# Shaping an antibody against a Thermococcus DUF3783 protein

The target is a DUF3783 domain-containing protein from Thermococcus: MPKVLAIGFSREELDLLRKTLEVPVECVSRDCLQMPVSEVFESAKGDECPWHERKFVLMADVDGRAIREIIGKVKKLGLGRVIFAAPTEVSMKWTLDELLKELVEEDDYFRALSWAKKNVKKGPFLDFKP

The starting antibody Fv has a heavy chain (HC) and a light chain (LC), each numbered sequentially: VH: EVQLQQSGPVLVKPGASVKISCKASGYNFTDYFMHWVRQSNGKSLEWIGRISMDVGSASYKHNFKDKASLTVDKSSSTAYMELHSLTSEDSAVYYCARRSAIYWGQGTTLTVSS VL: QAVVTQESALTTSPGETVTLTCRSSTGAVADGRGVNWVQEKPDHLFTGLIAGSIRRGPGVPARFSGSLIGDKAALTITGAQTEDEAIYFCALKQGPYLVFGGGTKLTVL

In silico complex, binder last:
């Protein structure tokens, strides 16, 4: 079941994501930080999630073509820098807190590269070719 | 710039407890874990545990679960490690580290007098 | 649970390429969680070199590179310098835990 989790978005931004994406989109509450990522995907609901200073779009049950389409559509909305990830079978078992912190560390690295190269590299949590 | 500033050296008696601090600056501390590591007399590094600077949830290596207690004060961007029931075998330099051990504090020397 | 194994010592010369390896007894490296590399200079000065197996830290010289080779992690120093004489630790991320190797003493003669 394809699904997107959004973190770092206001209600207005979430509405824009929902209009643009053809898969279900839910904002995730801060209260989910200690939950396994897989359980967050199964149960998350919300109208806004502005509690993180960085923006995340987490994707489940989507193939590489869908991942690229979602990334392209979200980038066109002009919402600033967004961290994209499709958690692996292993990272689905981590707490959401652990996943987000690993993604931030990876994003810091790619920020340093992206001034020269337009985000051509991807991290170990994004499961497709750039 | 990213800085991890640790509390100064400590000399204590066996059986005592000590609390070591690590103050983070130059970044949003809630985005990262803080790890704690020690090195005893030129031995290899031992990972003690980590704490989420946002949630305050800690994870420990099994042999440190009764030795160490990790806490965080979000308002001061400071992580703490309390060490309990100290023996001379706990004499070491203790480090805090961030970003999967890329950034290290300067170390805190702990001496437990025999 | 995991045992992390490194060469105990390696010797190289200035200008040479040297590769240090890091092996885990578990499949954690193969899961793509990565390996961190840390340098200890003789004055107990710790500097993180590599995170996530390949990501060089800020200000780390370009001669240091991290890679994965099969189920091992590797730190390669291309054009070793005398200042690279140090102890190099790898740390394997396993869930919330870090498991350190015993360290490799690199001598540059």

Every structure here, and every gain or loss in binding, is a computational estimate rather than a measurement.

## The CDR2 loops

The first design pairs HC S52G with LC R55P. The serine hydrogen-bonds to target D97 and K101, and the arginine rests against target Y109.

Engagement with the target likely fades, so the starting antibody remains the parent, the best design so far. No reliable pose emerges. Glycine lacks serine's hydroxyl and proline restricts the backbone, so either could be responsible.

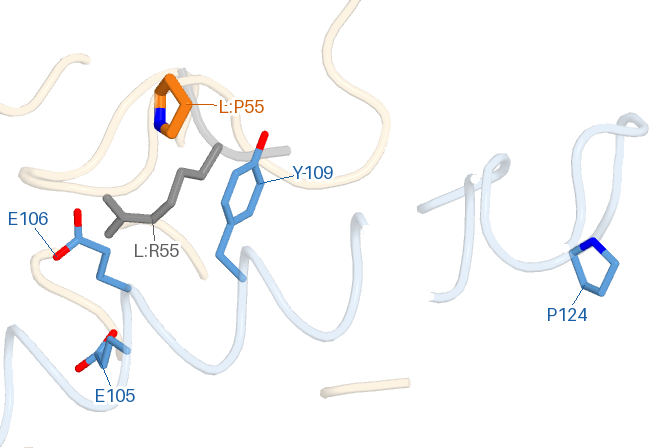
LC R55P near target E105, E106 and Y109, with the old side chain gray, the new one orange and target residues blue. Throughout, dashed lines are the polar contacts of just the one model drawn; the text follows the consensus of the predictions, so the two can differ.

Next come HC D54N and V55T. The aspartate forms a salt bridge with target R30, although it sits near the like-charged D97. The valine packs against target L33 and Q34.

After these replacements, the binder is predicted to hold on more loosely than the parent. Its placement is uncertain, but giving up a salt bridge and making a greasy contact polar are plausible costs.

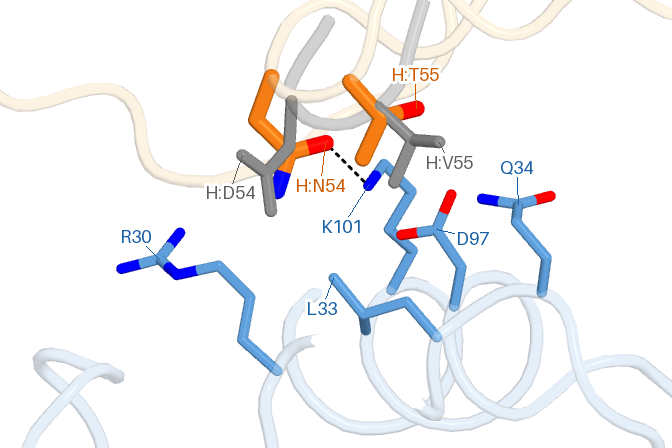
HC D54N and V55T beside target R30, L33, Q34 and D97.

## CDR-H1 and its neighbors

HC D31L arrives with LC R33N and G57M. The aspartate touches target V104 and lies close to another acid, target E53. The arginine leans on target W94, while the glycine has no steady contact.

This variant should bind far more tightly, and it becomes the parent. HC L31 packs against target E53, LC N33 grazes target K129 and P130, and LC M57 finds no lasting partner. Trading charge repulsion for packing is the likeliest explanation, though the three effects cannot be separated.

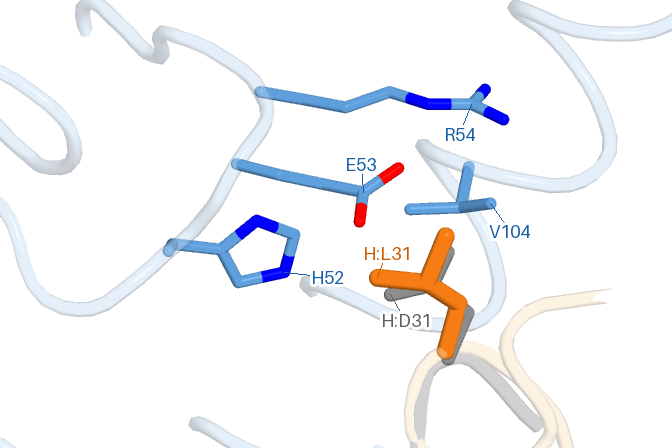
HC D31L among target H52, E53, R54 and V104.

HC N28W replaces a hydrogen-bond partner of target E53, while LC R55M replaces the arginine on target Y109.

Engagement likely weakens, and the parent stays. The tryptophan makes no steady contact, and the methionine lies against target A112 instead. Useful interactions seem to be surrendered for little return.

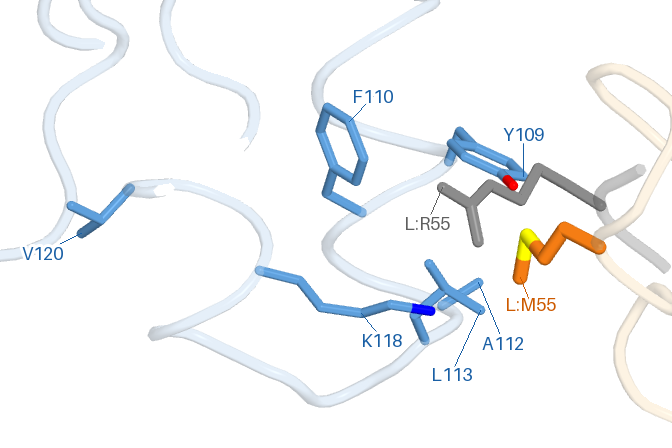
LC R55M with target Y109, F110 and A112.

HC S52R changes the serine bonded to target D97 and K101, and LC I54T changes a residue that only brushes target Y109.

The modelled hold is much looser than the parent's, and both are dropped. There is no dependable pose, but arginine may be too long for this spot and may repel target K101.

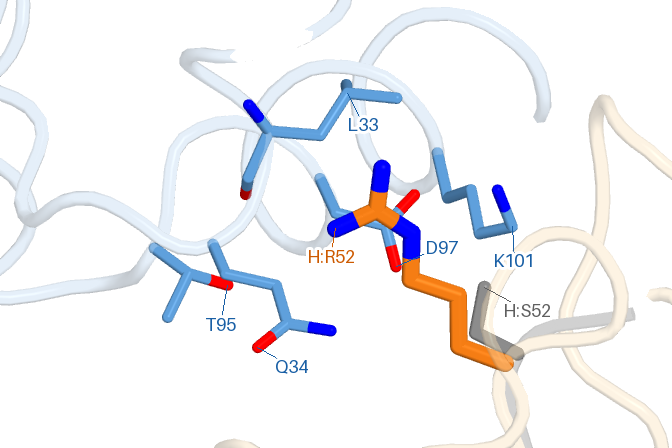
HC S52R laid onto the parent's pose, near target L33, D97 and K101.

Another design combines HC L31W, at the leucine against target E53, with HC S52E, at the serine linking target D97 and K101.

It should bind far less tightly than the parent, which is kept. The contacts cannot be read with confidence. Glutamate would bring negative charge toward target D97, and tryptophan may crowd CDR-H1.

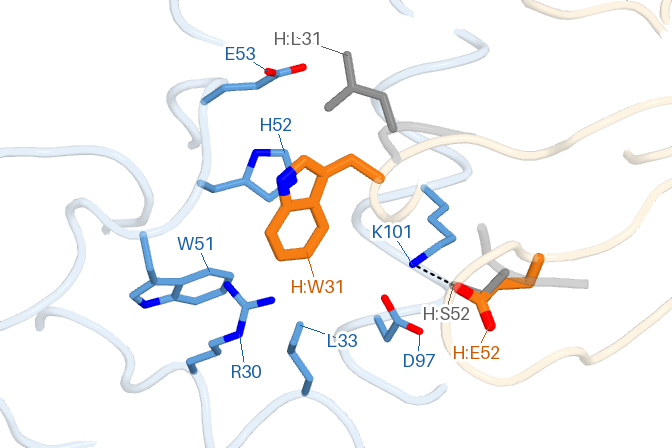
HC L31W and S52E with target E53, D97 and K101.

HC L31I is joined by LC G52M and K93Y. In the parent, the leucine meets target E53, the glycine skims target Y109, and the lysine forms a salt bridge with target E102.

Engagement likely declines, so none is retained. The isoleucine touches target H52, E53 and V104, the methionine reaches Y109, and the tyrosine packs against and hydrogen-bonds to E102. The added contact perhaps fails to repay the lost charge pairing.

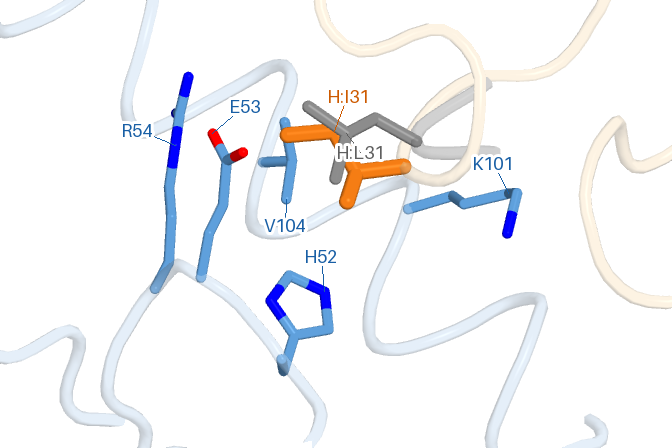
HC L31I beside target H52, E53 and V104.

## Around target E98 and K101

HC Y32L and F33D replace neighboring aromatics. The tyrosine lies against target V104 and D108 and hydrogen-bonds to the latter. The phenylalanine covers target E98 and K101.

The binder is expected to hold on far more loosely, leaving the parent in place. No convincing pose is found. Losing both rings probably removes broad packing surfaces, and the aspartate may repel target E98.

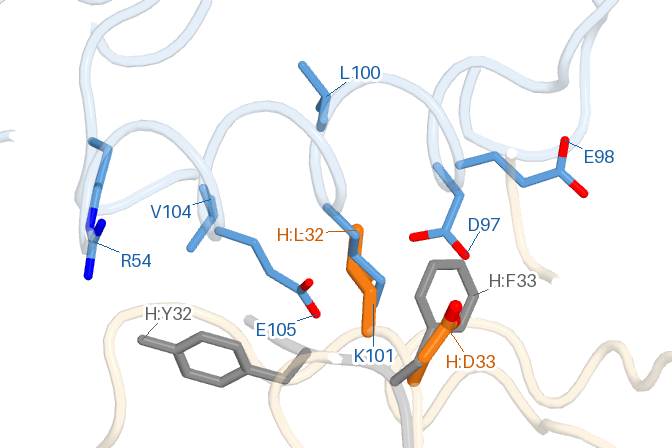
HC Y32L and F33D overlaid on the parent's pose, with target E98, K101 and V104.

HC R50K alters an arginine that forms salt bridges with target E98 and E102. Alongside it, LC G95H adds a side chain where there is no stable contact.

This variant should bind more tightly, and it becomes the parent. The lysine hardly reaches target E98, but the histidine hydrogen-bonds to that glutamate and packs against both it and target W94. A polar ring plausibly suits this mixed aromatic and acidic patch well enough to outweigh the lost bridges.

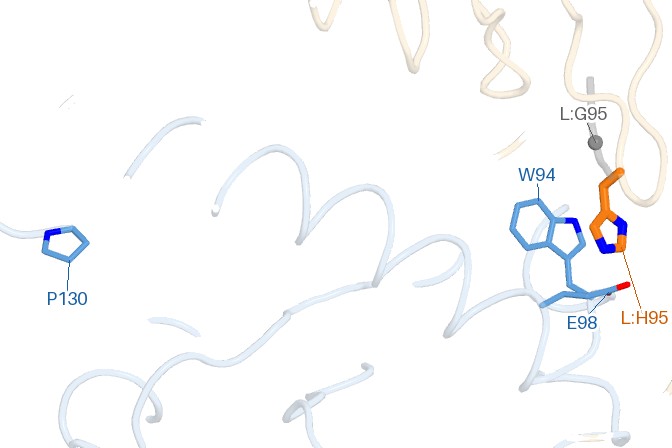
LC G95H near target W94, E98 and P130.

HC L31V, F33P and V55H change three packing residues. The leucine now touches target E53 and V104, the phenylalanine target E98 and K101, and the valine target L33 and Q34.

Engagement likely falls sharply, and the parent stands. With no trustworthy pose the cause is unclear, though proline removes an aromatic surface and could distort the loop.

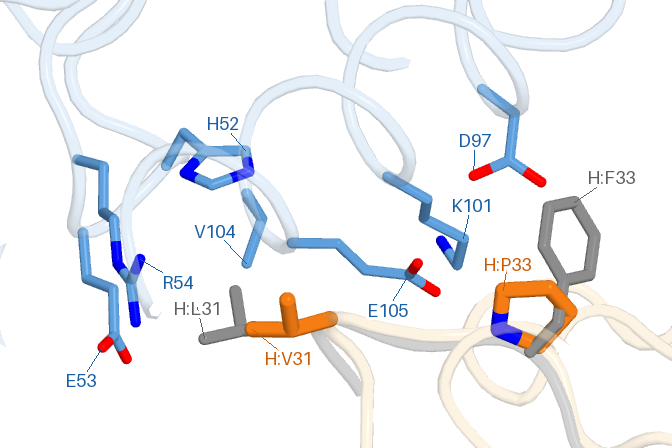
HC L31V and F33P placed on the parent's pose, near target E53, K101 and V104.

HC L31P and Y32W come with LC R55H. The outgoing leucine contacts target E53 and V104, the tyrosine target V104 and D108, and the arginine target Y109.

The predicted grip is far looser than the parent's, so all three are discarded. The histidine packs against target Y109 and F110, but the proline only grazes target H52 and K101, and the tryptophan scarcely meets K101. The pose shifts: HC T30 gains contacts with target E53 and V104, while HC N28 loses its bond to E53 and HC D54 its bridge to target R30. Reshaping CDR-H1 may unsettle the wider interface.

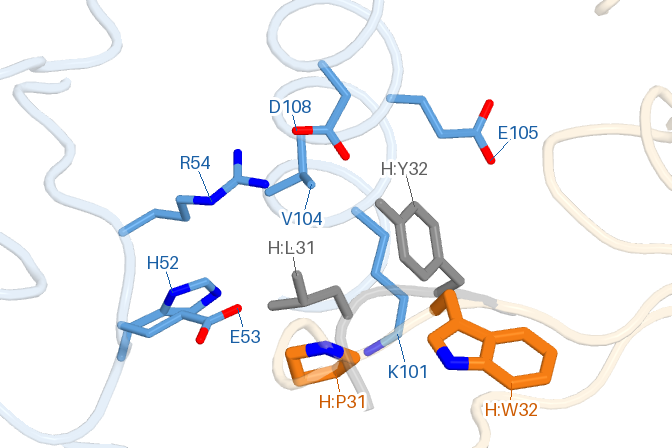
HC L31P and Y32W with target H52, E53, K101 and D108.

## The helix face from target E98 to Y109

HC F33L replaces the ring on target E98 and K101, and HC S100N lengthens a residue in faint contact with target E105.

The variant should bind much less tightly, and the parent carries on. In a shifted pose, the asparagine hydrogen-bonds to target E102 and E105, and HC K50 pairs with target E98. However, the leucine retains only target K101, and HC R99 loses its bond to the backbone of target E105. The new polar contacts may be poor substitutes for the ring.

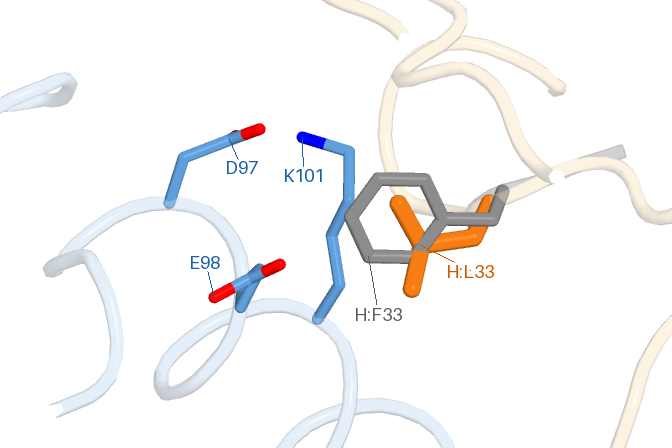
HC F33L beside target D97, E98 and K101.

HC R99N and I102L both sit in CDR-H3. The arginine packs against target E105 and D108 and bonds to the E105 backbone, while the isoleucine has no consistent contact.

Engagement likely intensifies, making this the new parent. The pose adjusts, the asparagine stays against target E105, and both HC L102 and LC A51 meet target Y109. A shorter residue at HC 99 may let these nonpolar groups close around the tyrosine.

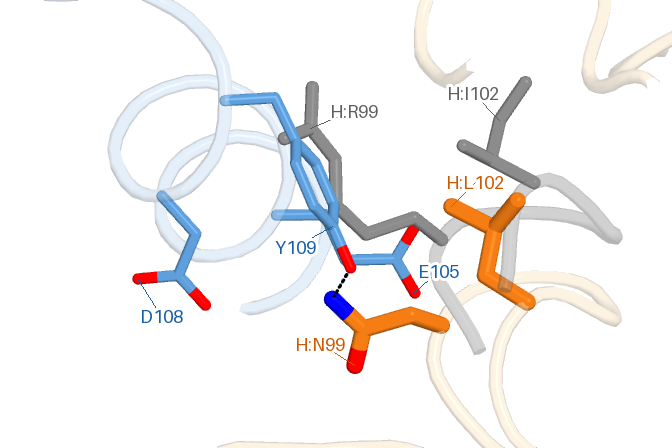
HC R99N and I102L with target E105, D108 and Y109.

HC F33I revisits the ring on target E98 and K101. With it, LC K93R replaces a lysine that now forms salt bridges with target E102 and E105.

The computed hold is looser than the parent's, and neither is kept. The isoleucine keeps the ring's partners, while the arginine touches target W94 and pairs with E102 but not E105. The binder shifts, gaining salt bridges elsewhere but losing hydrogen bonds from HC T30 and S100. Even similar side chains seem able to disturb the fit.

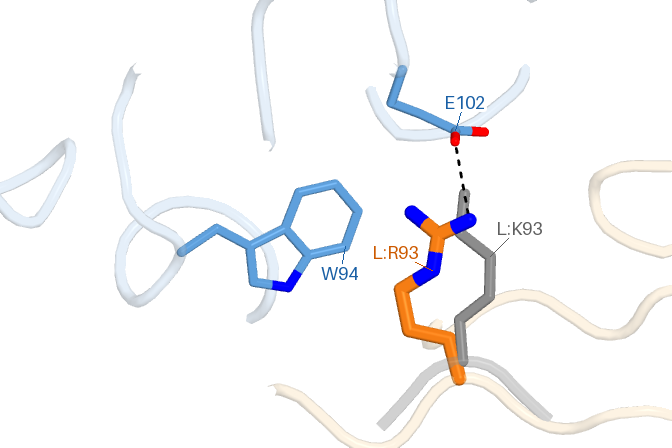
LC K93R near target W94 and E102, with the parent laid onto the new pose.

HC Y32F removes the hydroxyl from the tyrosine bonded to target D108, and HC S52N enlarges the serine bonded to target D97 and K101.

This variant should bind far less tightly, so the parent remains. The phenylalanine packs against target V104 and E105 without bonding to D108, and the asparagine bonds only to D97. As the pose moves, HC T30 also loses its backbone bond to target K101. The broken hydrogen bonds probably account for much of the drop.

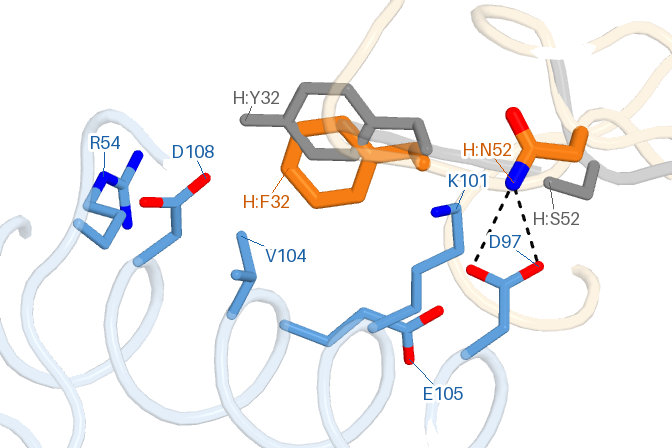
HC Y32F and S52N with target D97, K101, V104 and D108.

HC Y32F also appears with HC N99R and LC R55G. The tyrosine bonds to target D108, the asparagine rests on target E105, and the LC arginine lies against target Y109.

Engagement likely fades relative to the parent, which is retained. The phenylalanine again lacks the D108 bond. HC R99 regains its bond to the backbone of target E105, and the backbone of LC G55 bonds to target Y109, but HC L102 loses that ring. Poorer packing around Y109 may contribute.

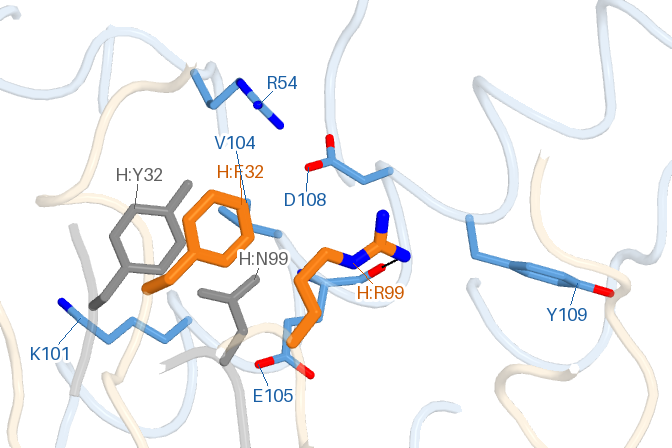
HC Y32F and N99R near target V104, E105, D108 and Y109.

## What this target wants

The best design carries HC D31L, R50K, R99N and I102L with LC R33N, G57M and G95H. Its interface is confidently modelled, and it is predicted to bind far more tightly than the start.

Its sequence is: VH: EVQLQQSGPVLVKPGASVKISCKASGYNFTLYFMHWVRQSNGKSLEWIGKISMDVGSASYKHNFKDKASLTVDKSSSTAYMELHSLTSEDSAVYYCARNSALYWGQGTTLTVSS VL: QAVVTQESALTTSPGETVTLTCRSSTGAVADGNGVNWVQEKPDHLFTGLIAGSIRRMPGVPARFSGSLIGDKAALTITGAQTEDEAIYFCALKQHPYLVFGGGTKLTVL

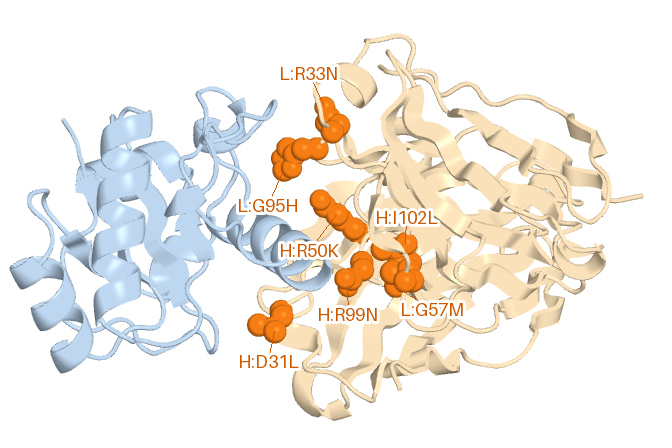
The whole complex, with the target pale blue, the binder pale orange and side chains that differ from the start as orange spheres.

No replacement is tested alone, so preferences at single positions are inferences. The predictions favor an aromatic core, with HC Y32 bonding to target D108 and HC F33 covering target E98 and K101. Beside it, they favor small, polar HC S52 at target D97 and K101, acidic HC D54 facing target R30, and nonpolar HC V55 against target L33.

Around that core, they favor leucine at HC 31 and asparagine at HC 28 by target E53, histidine at LC 95 against target W94 and E98, and lysine at LC 93 for target E102 and E105. Target Y109 appears best served by HC L102, LC A51 and LC R55, with a compact asparagine at HC 99.

The predictions argue against placing acids beside the target's acids, replacing HC S52 or either core aromatic, and introducing proline at the contact positions tried. Extra contacts seem to help little when they displace the ones that seat the binder.